# Reshaping a minibinder against 8-oxo-dGTP diphosphatase

Target, 8-oxo-dGTP diphosphatase: MVKRIIKVAAVAIIDQDKNKVLAGKRDSDRLVGGMWEFPGGKIENGETPQEAAKRELEEEFHDEVQIGPQLGKTVSYEYDFGIVELTVFFAQMLTHNFDLVAHSKVEWLAADDVKSLNWAPADEPLVEDLAKTNFKDIKF

Starting binder, 63 residues: SLSPEERALLAKAMPLMKRYSEAVKKQNESGDEEIEEELDKLEDIMIDMARFMARIALKRRKQ

This is the structural model for those sequences.
């Protein structure tokens, strides 16, 4: 009766000086390869969403990040196996030296350009919010 | 109103959804470390699949 909920935390990494946001393209050999996404992963037992976002990004990019406010609202999608919830936070990289782990490439984009990418469908509502954002206004 | 591509990918996803449901059931019964590892791997796959399938949910909501 009650479906299992899988909670995902991800980040919209911004460069405030250049007023740009980082998008990552998934490796082509994954189930949903070739699409762009906000990097992140599953929220583990005992973590806040912010802690999960920080941990996952440090694992995926081998860089430290500062987590900021939430982008838009949490989105939820219901499937036969359960519910997947996606929460995205603005973030900035502390060192800006990172290695790609799960993504074949990244692009830094102005807000006006973000909708030109082929985003994972689940991320699209938040990309709409992202496209309307002046990243210089985000407070950390 | 699923596209042929969406239907083909859903067909690939159905065995994984079944494995996930079975793994959840087994974890509830035992808590075995091997089942926990299997469940963790399957949840990563379920997240990937969900991000891909969200357009189906959006289309049905608008119809």
């Amino acid at each position: 009766m009650v479906k299992r909920i899988i909670k995902v935390a991800a980040v919209a990494i911004i460069d405030q000086d250049k007023n740009k946001v980082l998008a990552g393209k998934r490796d082509s050999d994954r189930l949903v390869g070739g699409m762009w996404e906000f990097p992140g992963g599953k929220i583990e037992n005992g973590e806040t969403p912010q802690e999960a976002a920080k941990r996952e990004l440090e694992e995926e990019f081998h860089d430290e990040v500062q987590i900021g406010p939430q982008l838009g609202k949490t989105v939820s999608y219901e499937y036969d196996f359960g519910i997947v919830e996606l929460t995205v936070f603005f973030a900035q990289m502390l060192t800006h030296n990172f290695d790609l782990v799960a993504h074949s490439k990244v692009e830094w984009l102005a807000a006006d350009d973000v909708k030109s990418l082929n985003w994972a469908p689940a991320d699209e509502p938040l990309v709409e919010d992202l496209a309307k954002t002046n990243f210089k206004d985000i407070k950390f | 109103s699923l596209s042929p591509e969406e239907r083909a990918l859903l067909a690939k996803a159905m065995p994984l959804m079944k494995r996930y449901s079975e793994a959840v059931k087994k974890q509830n019964e035992s808590g075995d470390e091997e089942i926990e590892e299997e469940l963790d791997k399957l949840e990563d796959i379920m997240i990937d699949m969900a991000r891909f399938m969200a357009r189906i949910a959006l289309k049905r909501r608008k119809q």

The binder lays its second helix across a site of mixed chemistry, with help from its first. The target offers a basic patch (Arg4, Lys42), another (Arg26, Arg30), nonpolar side chains (Ile6, Val8, Leu31, Val32), aromatic rings (Tyr77, Tyr79, Phe81), and a stretch from Ala120 to Asp123.

All structures and binding effects here are computed, with each outcome reflecting how a model judges the interface rather than any measurement. Each variant is compared with the parent sequence, the best binder up to that point.

## 1. Leu39Asp + Met49Ile

Leu39Asp + Met49Ile leaves predicted affinity about unchanged. Leu39 only grazes the target's Arg4, and Asp39 finds no stable partner despite its complementary charge. Ile49 rests against target Leu31, as methionine does. Neither substitution is kept.

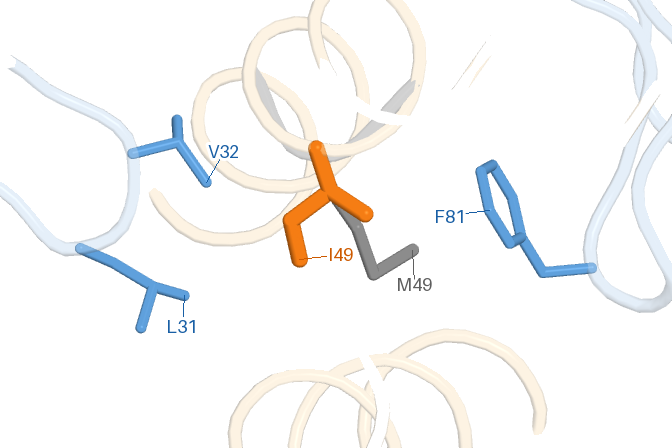
Met49Ile near target Leu31, Val32 and Phe81, with the old side chain gray, the new one orange and target residues blue. Dashes in these pictures mark polar contacts in a single prediction; the description keeps to bonds found in a majority of the models.

## 2. Leu39Arg + Glu43Lys

With Leu39Arg + Glu43Lys, predicted affinity decreases sharply. The parent's Glu43 forms salt bridges with target Arg4 and Lys42, and Leu39 lies near Arg4. Adding positive charges there probably causes repulsion, although the variant cannot be placed reliably enough to check. It is discarded.

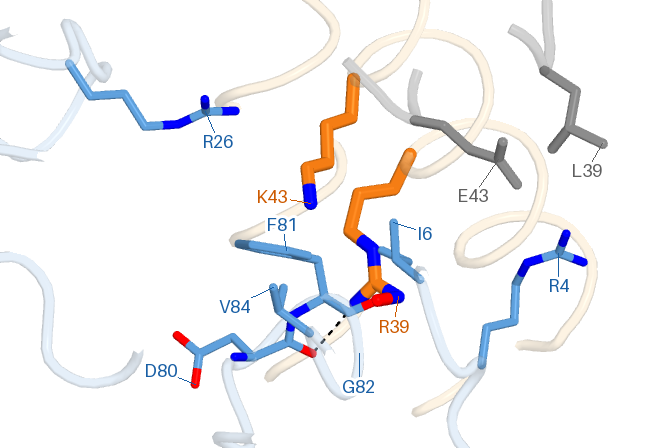
Glu43Lys + Leu39Arg, with target residues including Arg4, Ile6 and Phe81.

## 3. Asp48Glu

Asp48Glu scores level with the parent sequence. Asp48 pairs with target Arg26 and Arg30, whereas the longer glutamate merely brushes Arg26. The contacts do not explain why this loss costs so little. Asp48 stays.

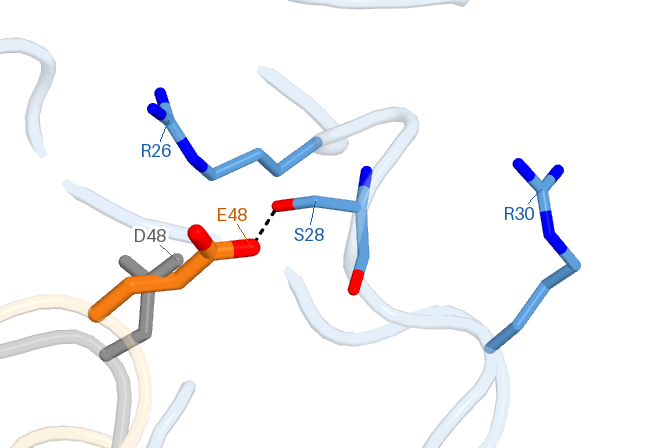
Asp48Glu beside target Arg26, Ser28 and Arg30.

## 4. Met49Ile

Met49Ile alone increases predicted affinity and becomes the parent sequence. Both side chains meet target Leu31, but the stiffer, branched isoleucine may seat the helix differently. Binder Leu9 now reaches Leu31 and binder Glu36 pairs with target Arg4, while binder Met53 leaves target Tyr79. In hindsight, Leu39Asp seems to cancel this benefit in variant 1.

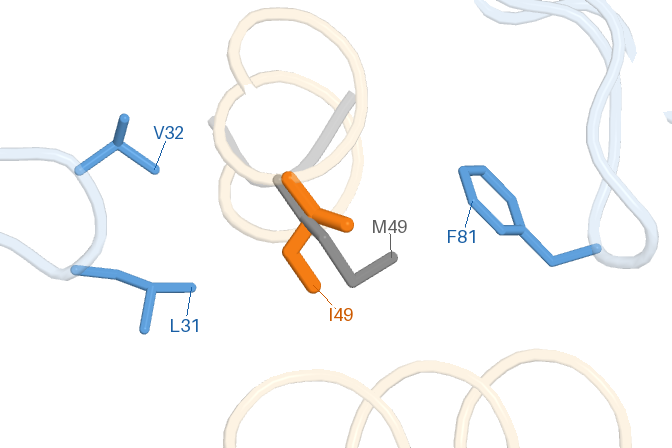
Met49Ile with target Leu31, Val32 and Phe81.

## 5. Ala54Ser + Arg55Tyr

Ala54Ser + Arg55Tyr makes no clear difference to predicted affinity. The binder shifts, and position 54 trades packing against target Tyr77, Pro121 and Ala122 for a hydrogen bond to Tyr79. Position 55 gives up target Pro121 and a salt bridge with Glu124 to lean on Met35. Gains and losses appear to balance, and the parent stands.

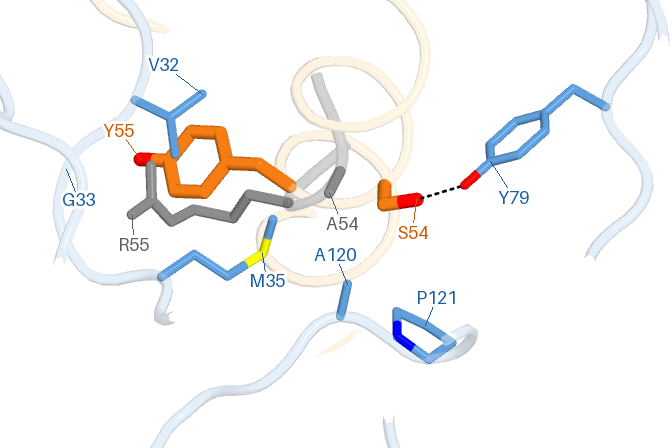
Ala54Ser + Arg55Tyr near target Met35, Tyr79 and Pro121, with the old binder overlaid on the new pose.

## 6. Glu36Trp + Ile47Trp + Asp48Tyr + Arg55Trp

Glu36Trp + Ile47Trp + Asp48Tyr + Arg55Trp scores far below the parent sequence and is dropped. No trustworthy pose emerges. Bulky rings replace the partners of target Arg4, Arg26, Arg30 and Glu124, as well as an isoleucine nestled against target Ile6, Val8 and Lys42. Crowding and lost charge pairing are plausible causes, but no single substitution can be blamed.

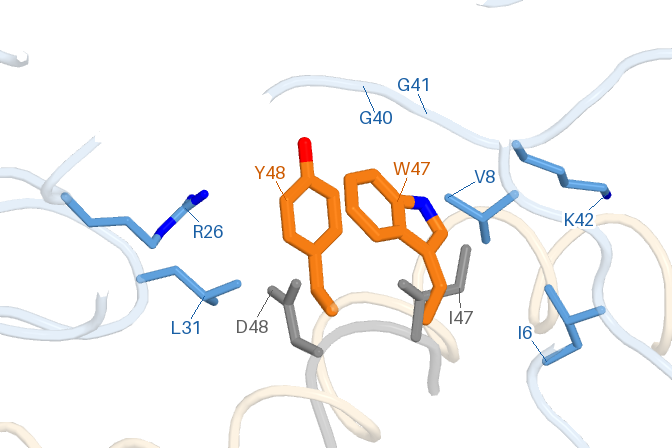
Ile47Trp + Asp48Tyr among target residues including Ile6, Val8, Arg26 and Lys42.

## 7. Leu58Tyr

Predicted affinity holds steady with Leu58Tyr. Leu58 lies against target Tyr77, while tyrosine makes no lasting contact, suggesting that this packing contributes little. Leucine is retained.

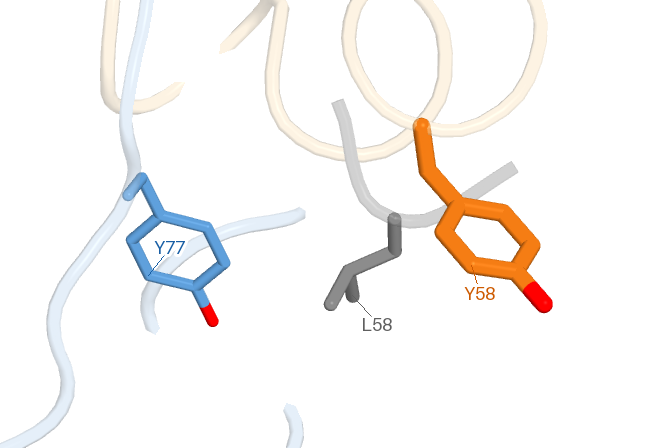
Leu58Tyr next to target Tyr77.

## 8. Ser21Met

Ser21Met scores about the same as the parent sequence. Serine hardly reaches target Phe81, whereas the longer methionine covers both Asp80 and Phe81. Meanwhile, binder Glu36 loses its salt bridge with target Arg4. The extra packing brings no net benefit, and the variant is set aside.

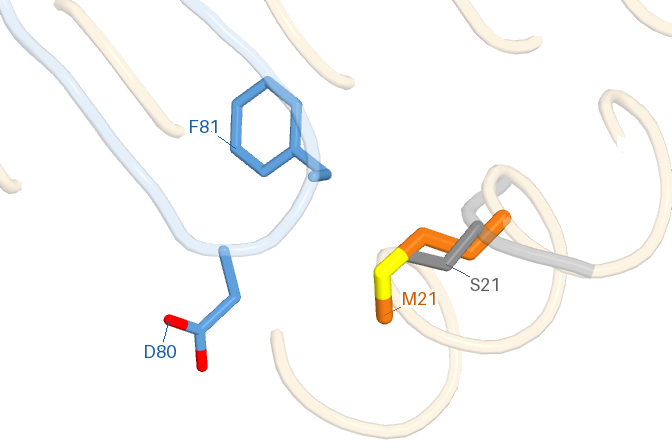
Ser21Met beside target Asp80 and Phe81.

## 9. Tyr20Met + Ala57Glu

For Tyr20Met + Ala57Glu, predicted affinity is essentially unchanged. Met20 preserves contact with target Phe81 but lacks tyrosine's hydrogen bond to Arg4. Ala57 sits against target Tyr79, while Glu57 only skims Glu78. A new salt bridge from binder Asp44 to target Lys42 may compensate. Neither substitution is adopted.

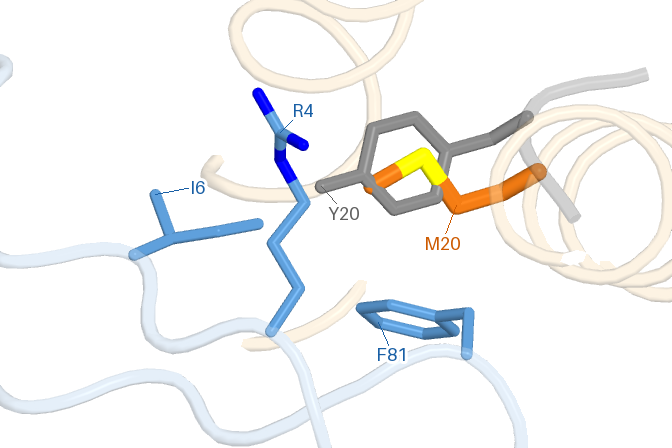
Tyr20Met with target Arg4, Ile6 and Phe81.

## 10. Met46Trp

Met46Trp decreases predicted affinity. Flexible methionine touches both Ile6 and Phe81 on the target, but tryptophan keeps only Phe81. Binder Tyr20 also loses its hydrogen bond to target Arg4, suggesting that the rigid ring disturbs its neighbors. Met46 remains.

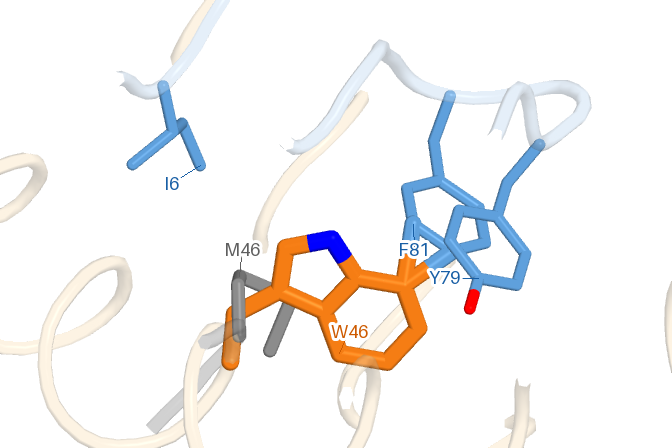
Met46Trp near target Ile6, Tyr79 and Phe81.

## 11. Arg51Gly + Arg55Tyr

Arg51Gly + Arg55Tyr scores below the parent sequence and is rejected. Arg51 forms salt bridges with target Glu37 and Asp123 and hydrogen-bonds to the backbone of Phe38. Glycine leaves that space empty, and Tyr55 finds no consistent partner. Since variant 5 tolerates Tyr55, losing the large side chain at 51 is the likelier cause.

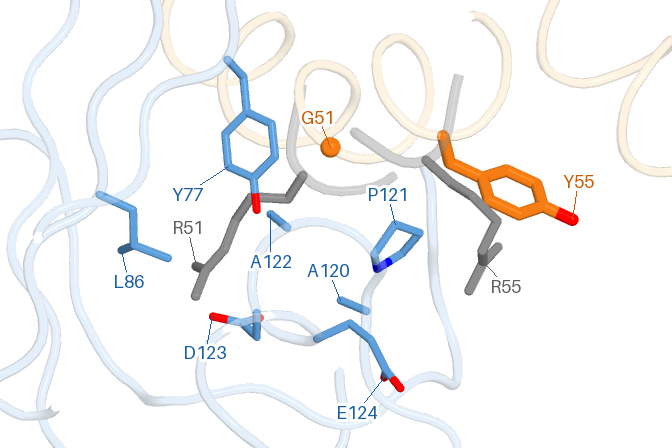
Arg51Gly + Arg55Tyr facing target residues including Tyr77, Pro121, Asp123 and Glu124.

## 12. Glu36Arg

Glu36Arg has no appreciable effect on predicted affinity. The salt bridge to target Arg4 disappears, and the new arginine makes no persistent contact. That pairing looks dispensable, perhaps because binder Glu43 also engages Arg4. The parent keeps Glu36.

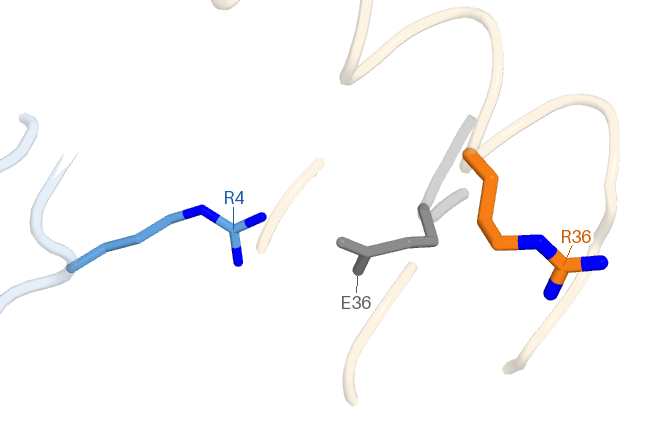
Glu36Arg near target Arg4.

## 13. Ser21Met + Glu43Asp + Ala50Gly + Ala54Ser

Ser21Met + Glu43Asp + Ala50Gly + Ala54Ser scores above the parent sequence and replaces it. Met21 covers target Asp80 and Phe81, and the shorter Asp43 preserves the salt bridges to Arg4 and Lys42. Gly50 largely gives up alanine's contacts with target Tyr79 and Val84, while Ser54 rests on Pro121.

The binder shifts, bringing its Tyr20 and Leu39 against target Arg4 and letting its Asn28 hydrogen-bond to the backbone of target Val2. Smaller side chains along the second helix may permit this fit, but no substitution earns individual credit.

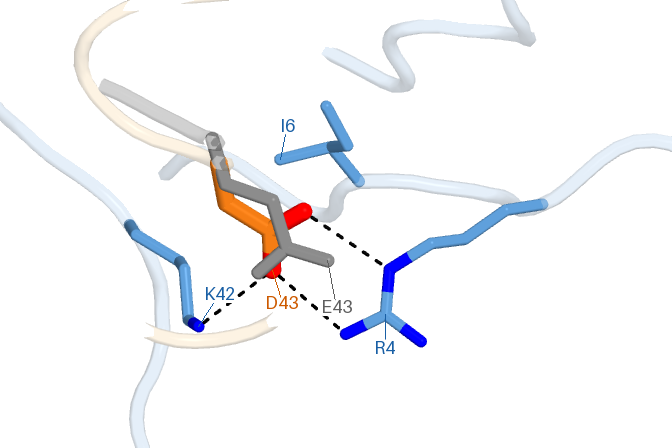
Glu43Asp with target Arg4, Ile6 and Lys42.

## 14. Asp40Glu

Asp40Glu neither raises nor lowers predicted affinity noticeably. Glutamate keeps the backbone hydrogen bond to target Lys42 but loses the salt bridges to Arg4 and Lys42. Binder Asp43 may satisfy this basic patch well enough. Asp40 stays.

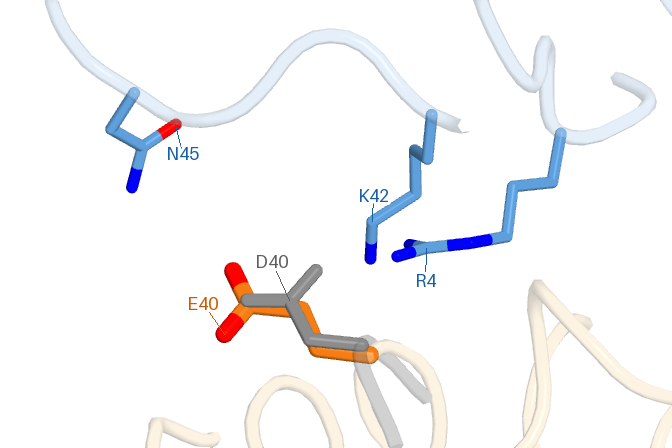
Asp40Glu beside target Arg4, Lys42 and Asn45.

## 15. Leu9Gln + Val24Thr

Predicted affinity increases with Leu9Gln + Val24Thr, and both are carried forward. Leu9 and Val24 pack against target Leu31 and Arg4, respectively, while their polar replacements make only glancing contact. The contacts do not explain the gain, though polar groups may suit these positions if they are partly exposed to water.

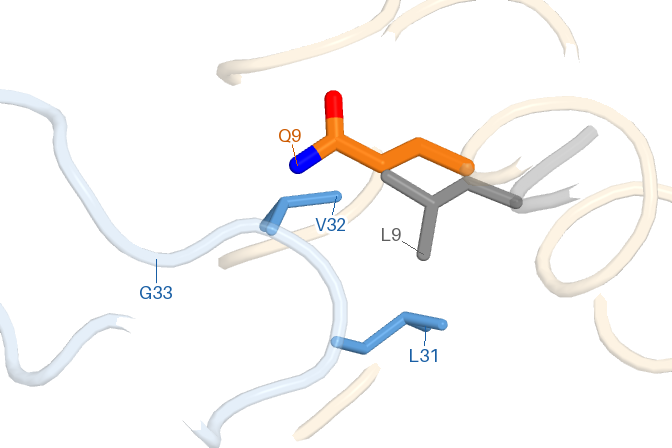
Leu9Gln near target Leu31, Val32 and Gly33.

## 16. Arg51Tyr + Arg55Tyr

Arg51Tyr + Arg55Tyr increases predicted affinity and is adopted. In the shifted parent, Arg51 touches target Ala120, pairs with Asp123 and hydrogen-bonds to the backbone of Trp36. Tyr51 spreads over Ala120, Ala122 and Asp123, keeping a hydrogen bond to the last. Tyr55 adds target Pro121 to arginine's contact with Met35. Unlike the glycine of variant 11, a ring at 51 fills the space, which may explain the contrast, although the parents also differ.

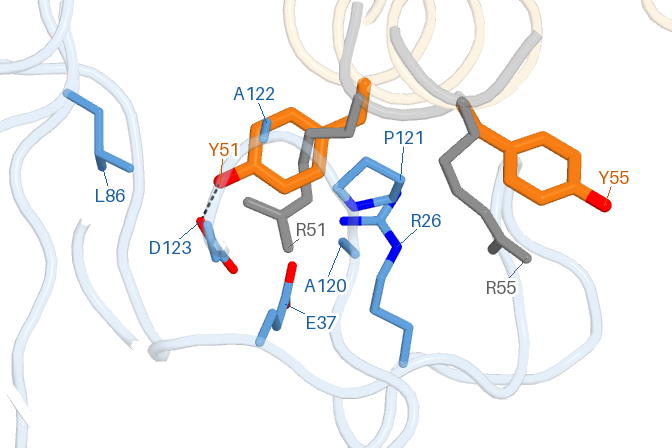
Arg51Tyr + Arg55Tyr with target residues including Ala120, Pro121, Ala122 and Asp123.

## The resulting design

Variant 16 is the best overall, scoring far above the starting binder with a confidently predicted interface. It carries Leu9Gln + Ser21Met + Val24Thr + Glu43Asp + Met49Ile + Ala50Gly + Arg51Tyr + Ala54Ser + Arg55Tyr.

Final binder: SLSPEERAQLAKAMPLMKRYMEATKKQNESGDEEIEEELDKLDDIMIDIGYFMSYIALKRRKQ

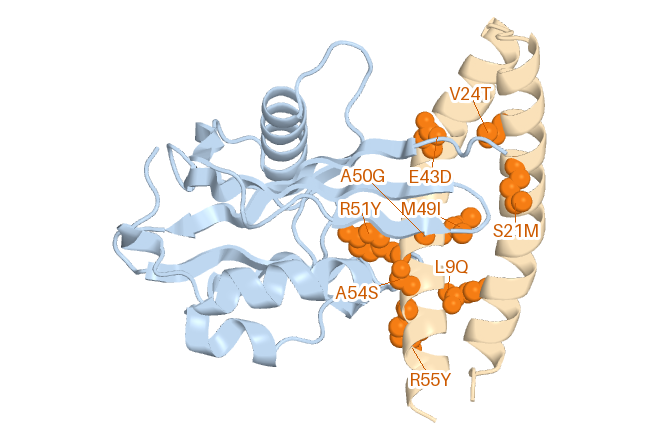
The final complex, with the target pale blue, the binder pale orange and side chains that differ from the start as orange spheres.

## What this target wants from a binder

The predictions favor an acidic residue at binder position 43, facing target Arg4 and Lys42. Acids at 36, 40 and 48 also form salt bridges, but each pairing can be lost individually at little predicted cost.

Nonpolar packing comes from binder Ile47 against target Ile6 and Val8, and from binder Met17, Tyr20, Met21 and Met46 around target Phe81. Isoleucine is preferred to methionine at 49. Position 51 appears to need a large side chain that can bond to target Asp123, with tyrosines at both 51 and 55 faring best. Small residues at 50 and 54 suit the approach to target Tyr79, and polar ones at 9 and 24 help as a pair.

The predictions argue against placing positive charges at 39 and 43 together, tryptophan at 46, glycine at 51 alongside Tyr55, and crowding the second helix with bulky rings at 36, 47, 48 and 55 at once.